# Antibody mutations against an Mth938-like domain-containing protein

The target is the Mth938-like domain-containing protein from Rhodobacterales.

Target sequence: MPTMLPTEFAGVPVDGYGPGFFRVGGVVHHGRVIVHAEGVHAWGGLEDRAALLALAGRVDVLFLGMGADIAFLPRALTAAVEEAGVMVEPMNSPSAARTYNVTLSEARRVACALVPL

Starting antibody Fv, numbered sequentially along each chain: VH: QVQLQQSGPELVRPGVSVKISCKGSGYTFTNYEYHWVKQSHAESLEWIGVIRPRVGKINYNQKFKDKATMTVDISSSTAYLELARLTSEDSAIYYCARGRFFRGGFDYWGQGTLVTVSS VL: DIVMTQTPKFLLVSAGDKVTITCKASQSVHPFLTWYQQKPGQSPKLLIYYADNRYAGVPDRFTGSGYGTDFTFTISTVQAEDLAVYFCQQTYSYPYTFGGGTKVEIK

Computed backbone of the complex, before any changes:
Amino acid sequence: MPTMLPTEFAGVPVDGYGPGFFRVGGVVHHGRVIVHAEGVHAWGGLEDRAALLALAGRVDVLFLGMGADIAFLPRALTAAVEEAGVMVEPMNSPSAARTYNVTLSEARRVACALVPL
Amino acid sequence: QVQLQQSGPELVRPGVSVKISCKGSGYTFTNYEYHWVKQSHAESLEWIGVIRPRVGKINYNQKFKDKATMTVDISSSTAYLELARLTSEDSAIYYCARGRFFRGGFDYWGQGTLVTVSS
Amino acid sequence: DIVMTQTPKFLLVSAGDKVTITCKASQSVHPFLTWYQQKPGQSPKLLIYYADNRYAGVPDRFTGSGYGTDFTFTISTVQAEDLAVYFCQQTYSYPYTFGGGTKVEIK
Repeated sequence: MPTMLPTEFAGVPVDGYGPGFFRVGGVVHHGRVIVHAEGVHAWGGLEDRAALLALAGRVDVLFLGMGADIAFLPRALTAAVEEAGVMVEPMNSPSAARTYNVTLSEARRVACALVPL
Repeated sequence: QVQLQQSGPELVRPGVSVKISCKGSGYTFTNYEYHWVKQSHAESLEWIGVIRPRVGKINYNQKFKDKATMTVDISSSTAYLELARLTSEDSAIYYCARGRFFRGGFDYWGQGTLVTVSS
Repeated sequence: DIVMTQTPKFLLVSAGDKVTITCKASQSVHPFLTWYQQKPGQSPKLLIYYADNRYAGVPDRFTGSGYGTDFTFTISTVQAEDLAVYFCQQTYSYPYTFGGGTKVEIK
């Protein structure tokens, strides 16, 4: 039975958030970010496909945090990223961060791309 | 249009085996994993297992390990469930369902295959 | 196995009523909790994934909440077409397990 609290942490977790920011590995980042095992990057948002496509070959799953709620599904973006071999799950940003942390702690190749609240 | 089409109902005697098919269409078959679910009555759903065509990985619910065999044929975009040595306890509706690789639930389900084992 | 305890088992309500269904896991499943609707004679249909994310095309009256062991599913203003059995499912660890279902009937 897997647990959510492994004895060894592999990667950089999202450990906080608030209006306009995310805390990643104890460091506050303002605005939109991409987070994965090797670090955190600023991200141009849903219109910045190139940053998401750069995850190809490096991660298998992208948790796409759409802000406070999903008002509209980004189907064209999702299709483009999935065509490059990265499965995309759109969800609200708190869910994306939490799901990323749990999945990262299981040593899975994952990233999240987060729009702030 | 995404569709999972299952084979038709089975009426069989105890002791035989049946093989249920689940054909996926309207999407790239290997981008998803395939789950099988047994519904014995309206309020009883049991997860049988999952098969991942791209990597060939299979996980069974231990309860069904000696009863069920899951396979896929990628060339025909079809998942299969074989049920062995049927008894009356195996009478149920069997669903296939597709899921992504990361715990997000099952977004499309087949229409179900009724298996009736009569003595 | 993670046991999912779903309550109530049965609800008889009027159109426009609020429906609340709870699901309790025997151990933490974090956000990996899914809600399905199964109308009479139909296959289950995904409504809510990751505890509180509404699947595409699902009306706003369906909401989910919760984390860890305690989860809630709500229909804010039930409609006649919502007559169904509702199931929770944990998708955190194998074997995936379902709640016992809640039958919702509209009088």

All structures and binding effects here are computed, not measured.

## Trial 1: heavy-chain R103L

What happens when heavy-chain R103, in CDR-H3, becomes leucine?

Prediction: The variant is predicted to bind more weakly than the reference, the best design so far, which here is the starting antibody. R103 forms a salt bridge with E106 on a target helix. Leucine is shorter and uncharged, so it cannot replace that pairing. The variant has no reliable modelled placement, which leaves the lost bridge as a likely but inferred cause. The mutation is dropped.

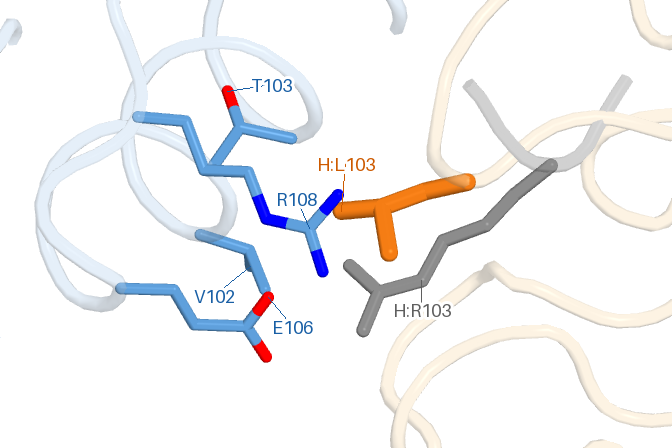
Heavy-chain R103L near target V102, T103, E106 and R108, with the old side chain gray, the new one orange and target residues blue. Only one of the repeated predictions is pictured each time, with dashes for its possible hydrogen bonds; a bond that most other predictions lack is treated as absent in the text.

## Trial 2: light-chain N53S

How does serine fare in place of light-chain N53, in CDR-L2?

Prediction: Predicted affinity decreases. N53 rests against target M91 and hydrogen-bonds to N92, including its backbone, and to S95. An asparagine amide can donate and accept hydrogen bonds at once, and serine's shorter hydroxyl probably cannot span the same partners. Its own contacts are too uncertain to describe, and N53 stays.

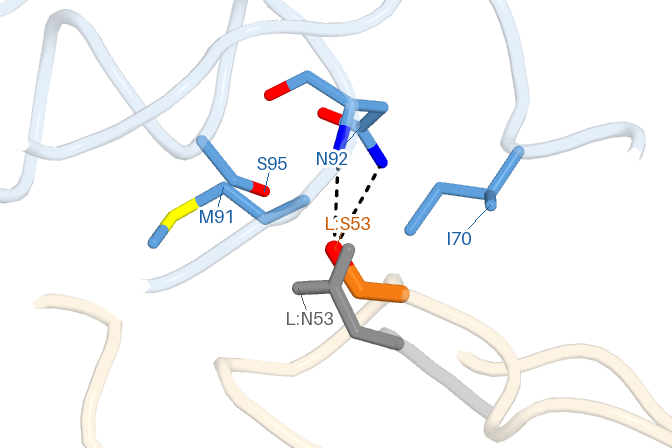
Light-chain N53S near target I70, M91, N92 and S95.

## Trial 3: heavy-chain R100W and light-chain Y49E

What follows from heavy-chain R100W, in CDR-H3, together with light-chain Y49E, in the framework?

Prediction: The modelled interface deteriorates. In the reference, heavy-chain R100 makes a salt bridge with target E82 and a hydrogen bond to the V88 backbone, while light-chain Y49 hydrogen-bonds to the backbone of target P90. Tryptophan lacks arginine's charge, and glutamate cannot ordinarily donate a hydrogen bond as tyrosine does. Either change could be responsible, and the model does not settle on a binding arrangement. Neither is kept.

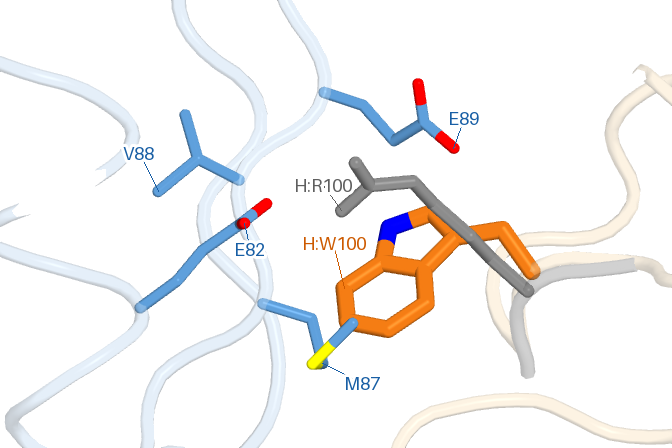
Heavy-chain R100W near target E82, M87, V88 and E89, with the variant laid onto the earlier design's pose.

## Trial 4: heavy-chain R100L and light-chain S93T

What is the effect of heavy-chain R100L paired with light-chain S93T, in CDR-L3?

Prediction: Predicted binding is reduced, and both mutations are discarded. Leucine can reproduce neither R100's salt bridge to target E82 nor its hydrogen bond to the V88 backbone. Light-chain S93 has no consistent contact with the target, and threonine adds only a methyl group. The arginine loss is thus the likelier cause, in line with trial 3, although neither trial isolates it and this variant's placement is also uncertain.

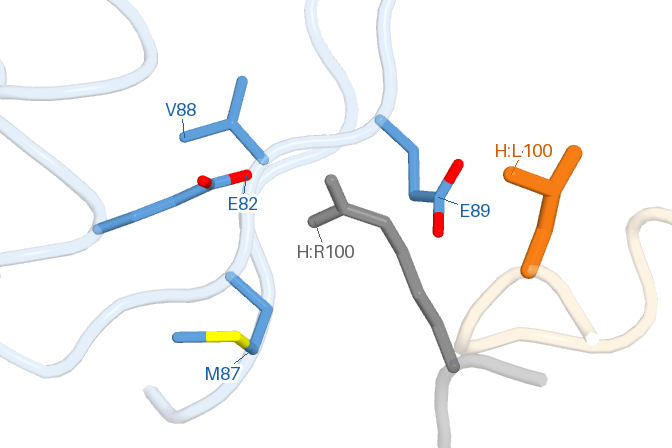
Heavy-chain R100L near target E82, M87, V88 and E89.

## Trial 5: light-chain H30Y

What does tyrosine do in place of light-chain H30, in CDR-L1?

Prediction: Predicted binding is essentially unchanged. Histidine lies against V102 on a target helix, and tyrosine does the same. Either flat ring appears able to cover this small hydrophobic side chain, and the larger one finds no additional partner. The reference keeps H30.

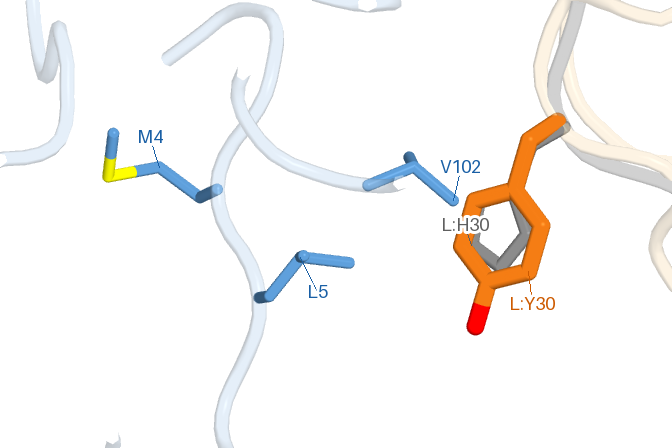
Light-chain H30Y near target M4, L5 and V102.

## Trial 6: heavy-chain F102Y and light-chain Y50E

How does the antibody respond to heavy-chain F102Y, in CDR-H3, with light-chain Y50E, in CDR-L2?

Prediction: The pair is predicted to diminish binding. Heavy-chain F102 sits against V61, F63 and E89 on the target's strands, and light-chain Y50 leans on target M91. F102Y adds a hydroxyl beside a largely hydrophobic patch, while Y50E trades a ring for a negative charge next to methionine. Both could be costly, since polar groups are hard to bury without partners. With no dependable structure for the variant, the effects cannot be separated, and both are set aside.

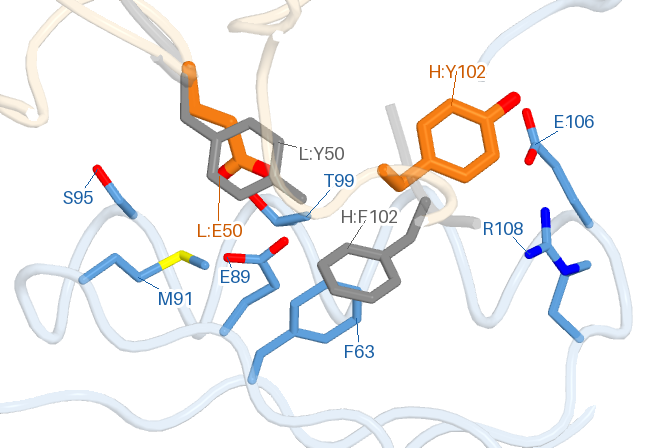
Heavy-chain F102Y and light-chain Y50E near target F63, E89, M91, S95, T99, E106 and R108, with the variant laid onto the earlier design's pose.

## Trial 7: light-chain F32M and D52Q

What comes of combining light-chain F32M, in CDR-L1, with D52Q, in CDR-L2?

Prediction: This variant is predicted to bind more weakly. F32 covers target T99 and V102, and D52 hydrogen-bonds to target N92 and S95. Methionine remains hydrophobic but lacks a rigid, flat face. Glutamine remains polar but is longer and neutral. Shape and reach may therefore matter at one or both sites, though the new contacts cannot be established. The reference stands.

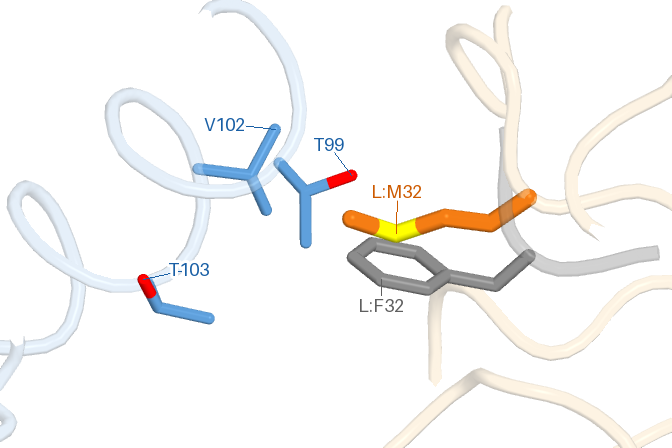
Light-chain F32M near target T99, V102 and T103.

## Trial 8: heavy-chain F101N and light-chain H30D

How do heavy-chain F101N, in CDR-H3, and light-chain H30D fare together?

Prediction: Predicted affinity falls, so neither is carried forward. Heavy-chain F101 only grazes target M87 in this reference, and light-chain H30 rests on target V102. Both rings give way to small polar groups, and the resulting complex is poorly defined. Aspartate may cover V102 less well than histidine or tyrosine, but F101 could also be supporting the shape of its loop.

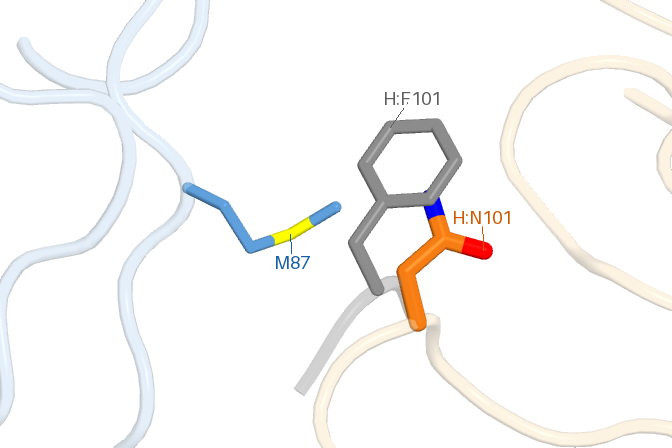
Heavy-chain F101N near target M87.

## Trial 9: light-chain Y92L

What happens when light-chain Y92, in CDR-L3, becomes leucine?

Prediction: The modelled interface deteriorates, and Y92 is retained. The tyrosine makes only glancing contact with target V102 and E106, and the leucine variant cannot be placed with confidence. Such light contact does not explain the result. The ring may help position neighbouring antibody loops.

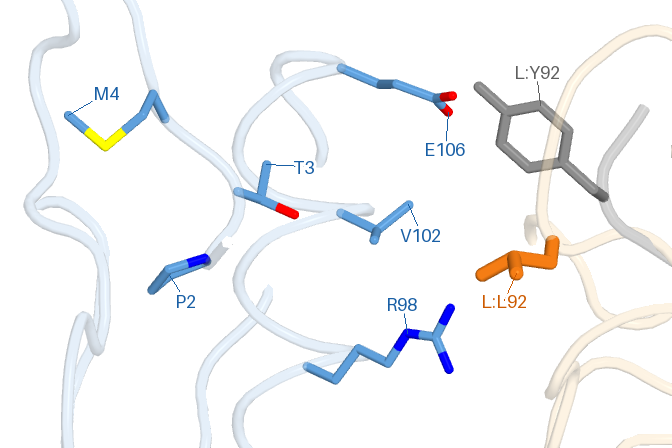
Light-chain Y92L near target P2, T3, M4, R98, V102 and E106.

## Trial 10: heavy-chain N31L and light-chain P31D

What is the effect of heavy-chain N31L, in CDR-H1, with light-chain P31D, in CDR-L1?

Prediction: The pair is predicted to boost binding. Originally, heavy-chain N31 just brushes target M87, and light-chain P31 is similarly marginal at target T99. The new leucine settles against target E82, plausibly along the nonpolar part of its side chain, and the new aspartate forms a salt bridge with target R98. Heavy-chain Y32 also gains contact with target M87. Better packing and charge pairing may both contribute, but their shares are unknown. This variant becomes the reference.

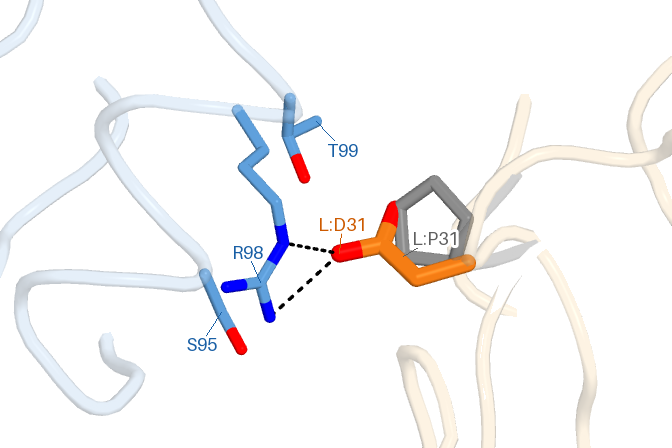
Light-chain P31D near target S95, R98 and T99.

## Trial 11: heavy-chain G105A

How does alanine fare in place of heavy-chain G105, in CDR-H3?

Prediction: Predicted affinity increases, and G105A joins the reference. Neither residue makes a lasting target contact, and elsewhere light-chain A56 loses its contact with target L73, so the contacts do not account for the gain. Alanine allows fewer backbone conformations than glycine and may steady CDR-H3 in a useful shape.

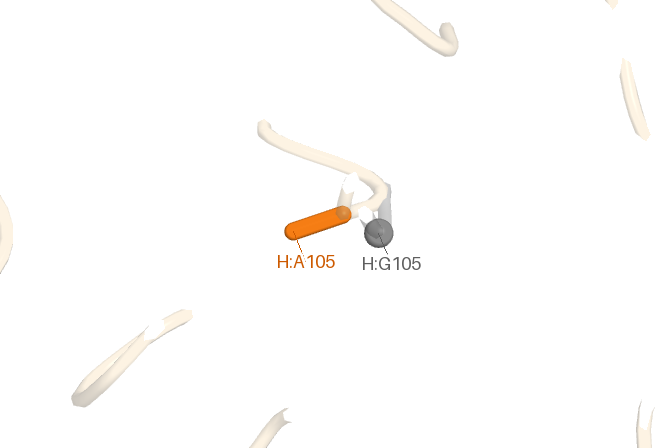
Heavy-chain G105A, with no target residue close enough to be drawn.

## Trial 12: light-chain D31R and N53D

What follows from light-chain D31R together with N53D?

Prediction: The variant is predicted to bind far more weakly, and both mutations are dropped. D31R replaces the salt-bridge partner of target R98 with another positive charge, which probably turns attraction into repulsion. N53D removes the amide donor from a residue that contacts target M91, N92 and S95. The model finds no trustworthy arrangement, so the loss cannot be assigned to either change alone.

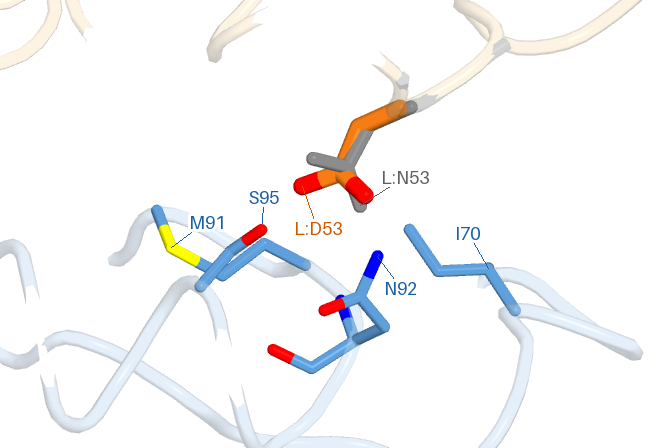
Light-chain N53D near target I70, M91, N92 and S95, with the variant laid onto the earlier design's pose.

## Trial 13: heavy-chain E33N and G99A

What do heavy-chain E33N, in CDR-H1, and G99A, in CDR-H3, do together?

Prediction: The modelled interface improves greatly, and both mutations enter the reference. Neither position holds a stable target contact before or after. Elsewhere, light-chain Y50 gains a hydrogen bond to target E89, heavy-chain R100 loses a salt bridge it has to E89 in the previous reference, and heavy-chain R52 comes near the like-charged target R108. These mixed changes do not explain so large a gain. Removing a charge and a flexible glycine may let the loops settle differently, but neither mutation is tested alone.

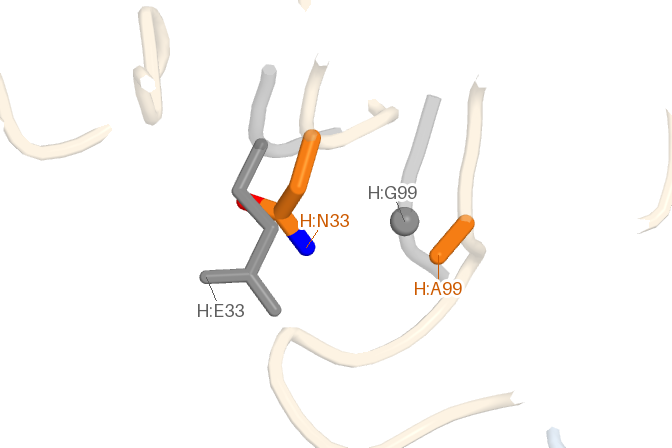
Heavy-chain G99A and E33N, with no target residue close enough to be drawn.

## Trial 14: heavy-chain F101Q and R103Q

What happens when heavy-chain F101 and R103 both become glutamine?

Prediction: Predicted binding is sharply reduced. In the current reference, F101 lies against target V61, F63 and E89, the patch that heavy-chain F102 occupies in the starting design. R103 still pairs with target E106. Glutamine offers neither an aromatic face nor a positive charge, so the variant probably gives up both anchors, though its placement is unresolved. The reference is unaltered.

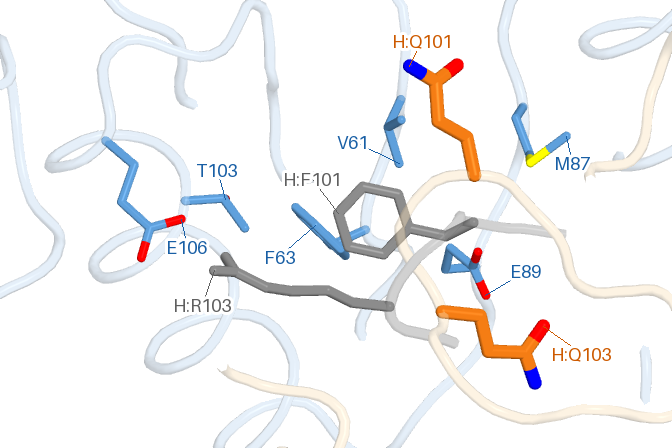
Heavy-chain F101Q and R103Q near target V61, F63, M87, E89, T103 and E106.

## Trial 15: light-chain D31N and N53D

How does light-chain D31N fare alongside N53D?

Prediction: Predicted affinity decreases, and neither mutation is kept. N31 preserves the hydrogen bond to target T99 but loses the salt bridge to R98. D53 retains the contact with target M91 and the hydrogen bond to the N92 backbone, but loses those to the N92 and S95 side chains. New packing of D53 against target I70 and N92, and of light-chain Y49 against I70, apparently does not compensate. The drop is smaller than in trial 12, consistent with a neutral residue near R98 costing less than a positive one, although the references differ.

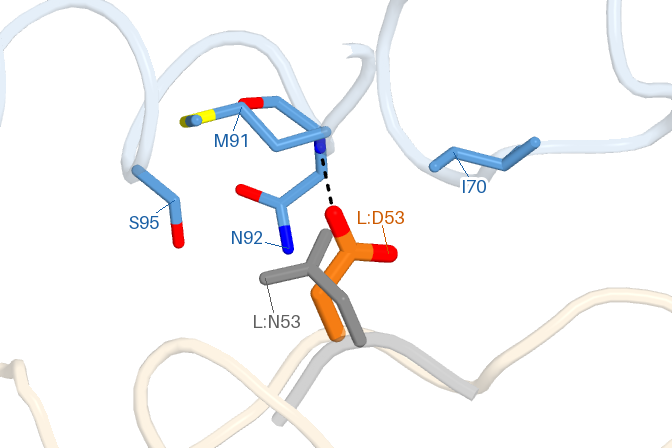
Light-chain N53D near target I70, M91, N92 and S95.

## The resulting design

The best design comes from trial 13 and carries heavy-chain N31L, E33N, G99A and G105A with light-chain P31D. It is predicted to bind far more tightly than the starting antibody, and its modelled interface is moderately confident.

Final sequence: VH: QVQLQQSGPELVRPGVSVKISCKGSGYTFTLYNYHWVKQSHAESLEWIGVIRPRVGKINYNQKFKDKATMTVDISSSTAYLELARLTSEDSAIYYCARARFFRGAFDYWGQGTLVTVSS VL: DIVMTQTPKFLLVSAGDKVTITCKASQSVHDFLTWYQQKPGQSPKLLIYYADNRYAGVPDRFTGSGYGTDFTFTISTVQAEDLAVYFCQQTYSYPYTFGGGTKVEIK

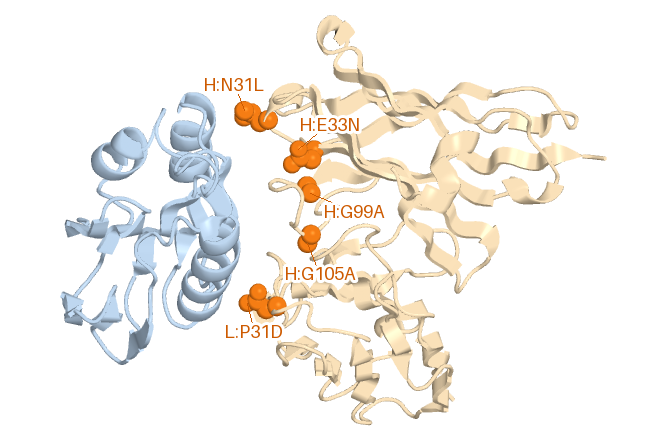
The whole final complex, with the target pale blue, the antibody pale orange and side chains that differ from the start as orange spheres.

## What this target wants from a binder

The predictions favor charged partners for the target's helices: arginine at heavy-chain 100 for E82, arginine at heavy-chain 103 for E106, and aspartate at light-chain 31 for R98. They also favor rings over hydrophobic surfaces, with heavy-chain F101 on target V61 and F63, heavy-chain Y32 on M87, light-chain Y50 on M91, and light-chain F32 on T99 and V102. Light-chain 30 accepts histidine or tyrosine, and heavy-chain L31 adds packing at target E82.

Around target P90, N92 and S95, the favored hydrogen-bonding partners are light-chain Y49, D52 and N53. Away from direct contact, the predictions prefer alanine at heavy-chain 105, and heavy-chain A99 together with N33.

They argue against neutralizing the salt-bridge residues, placing a positive charge opposite target R98, replacing interface rings with polar side chains, shortening light-chain N53, or swapping the lightly contacting light-chain Y92 for leucine. Only heavy-chain 103 and 105 and light-chain 30, 53 and 92 are tested singly, so the other preferences rest on paired mutations and modelled contacts.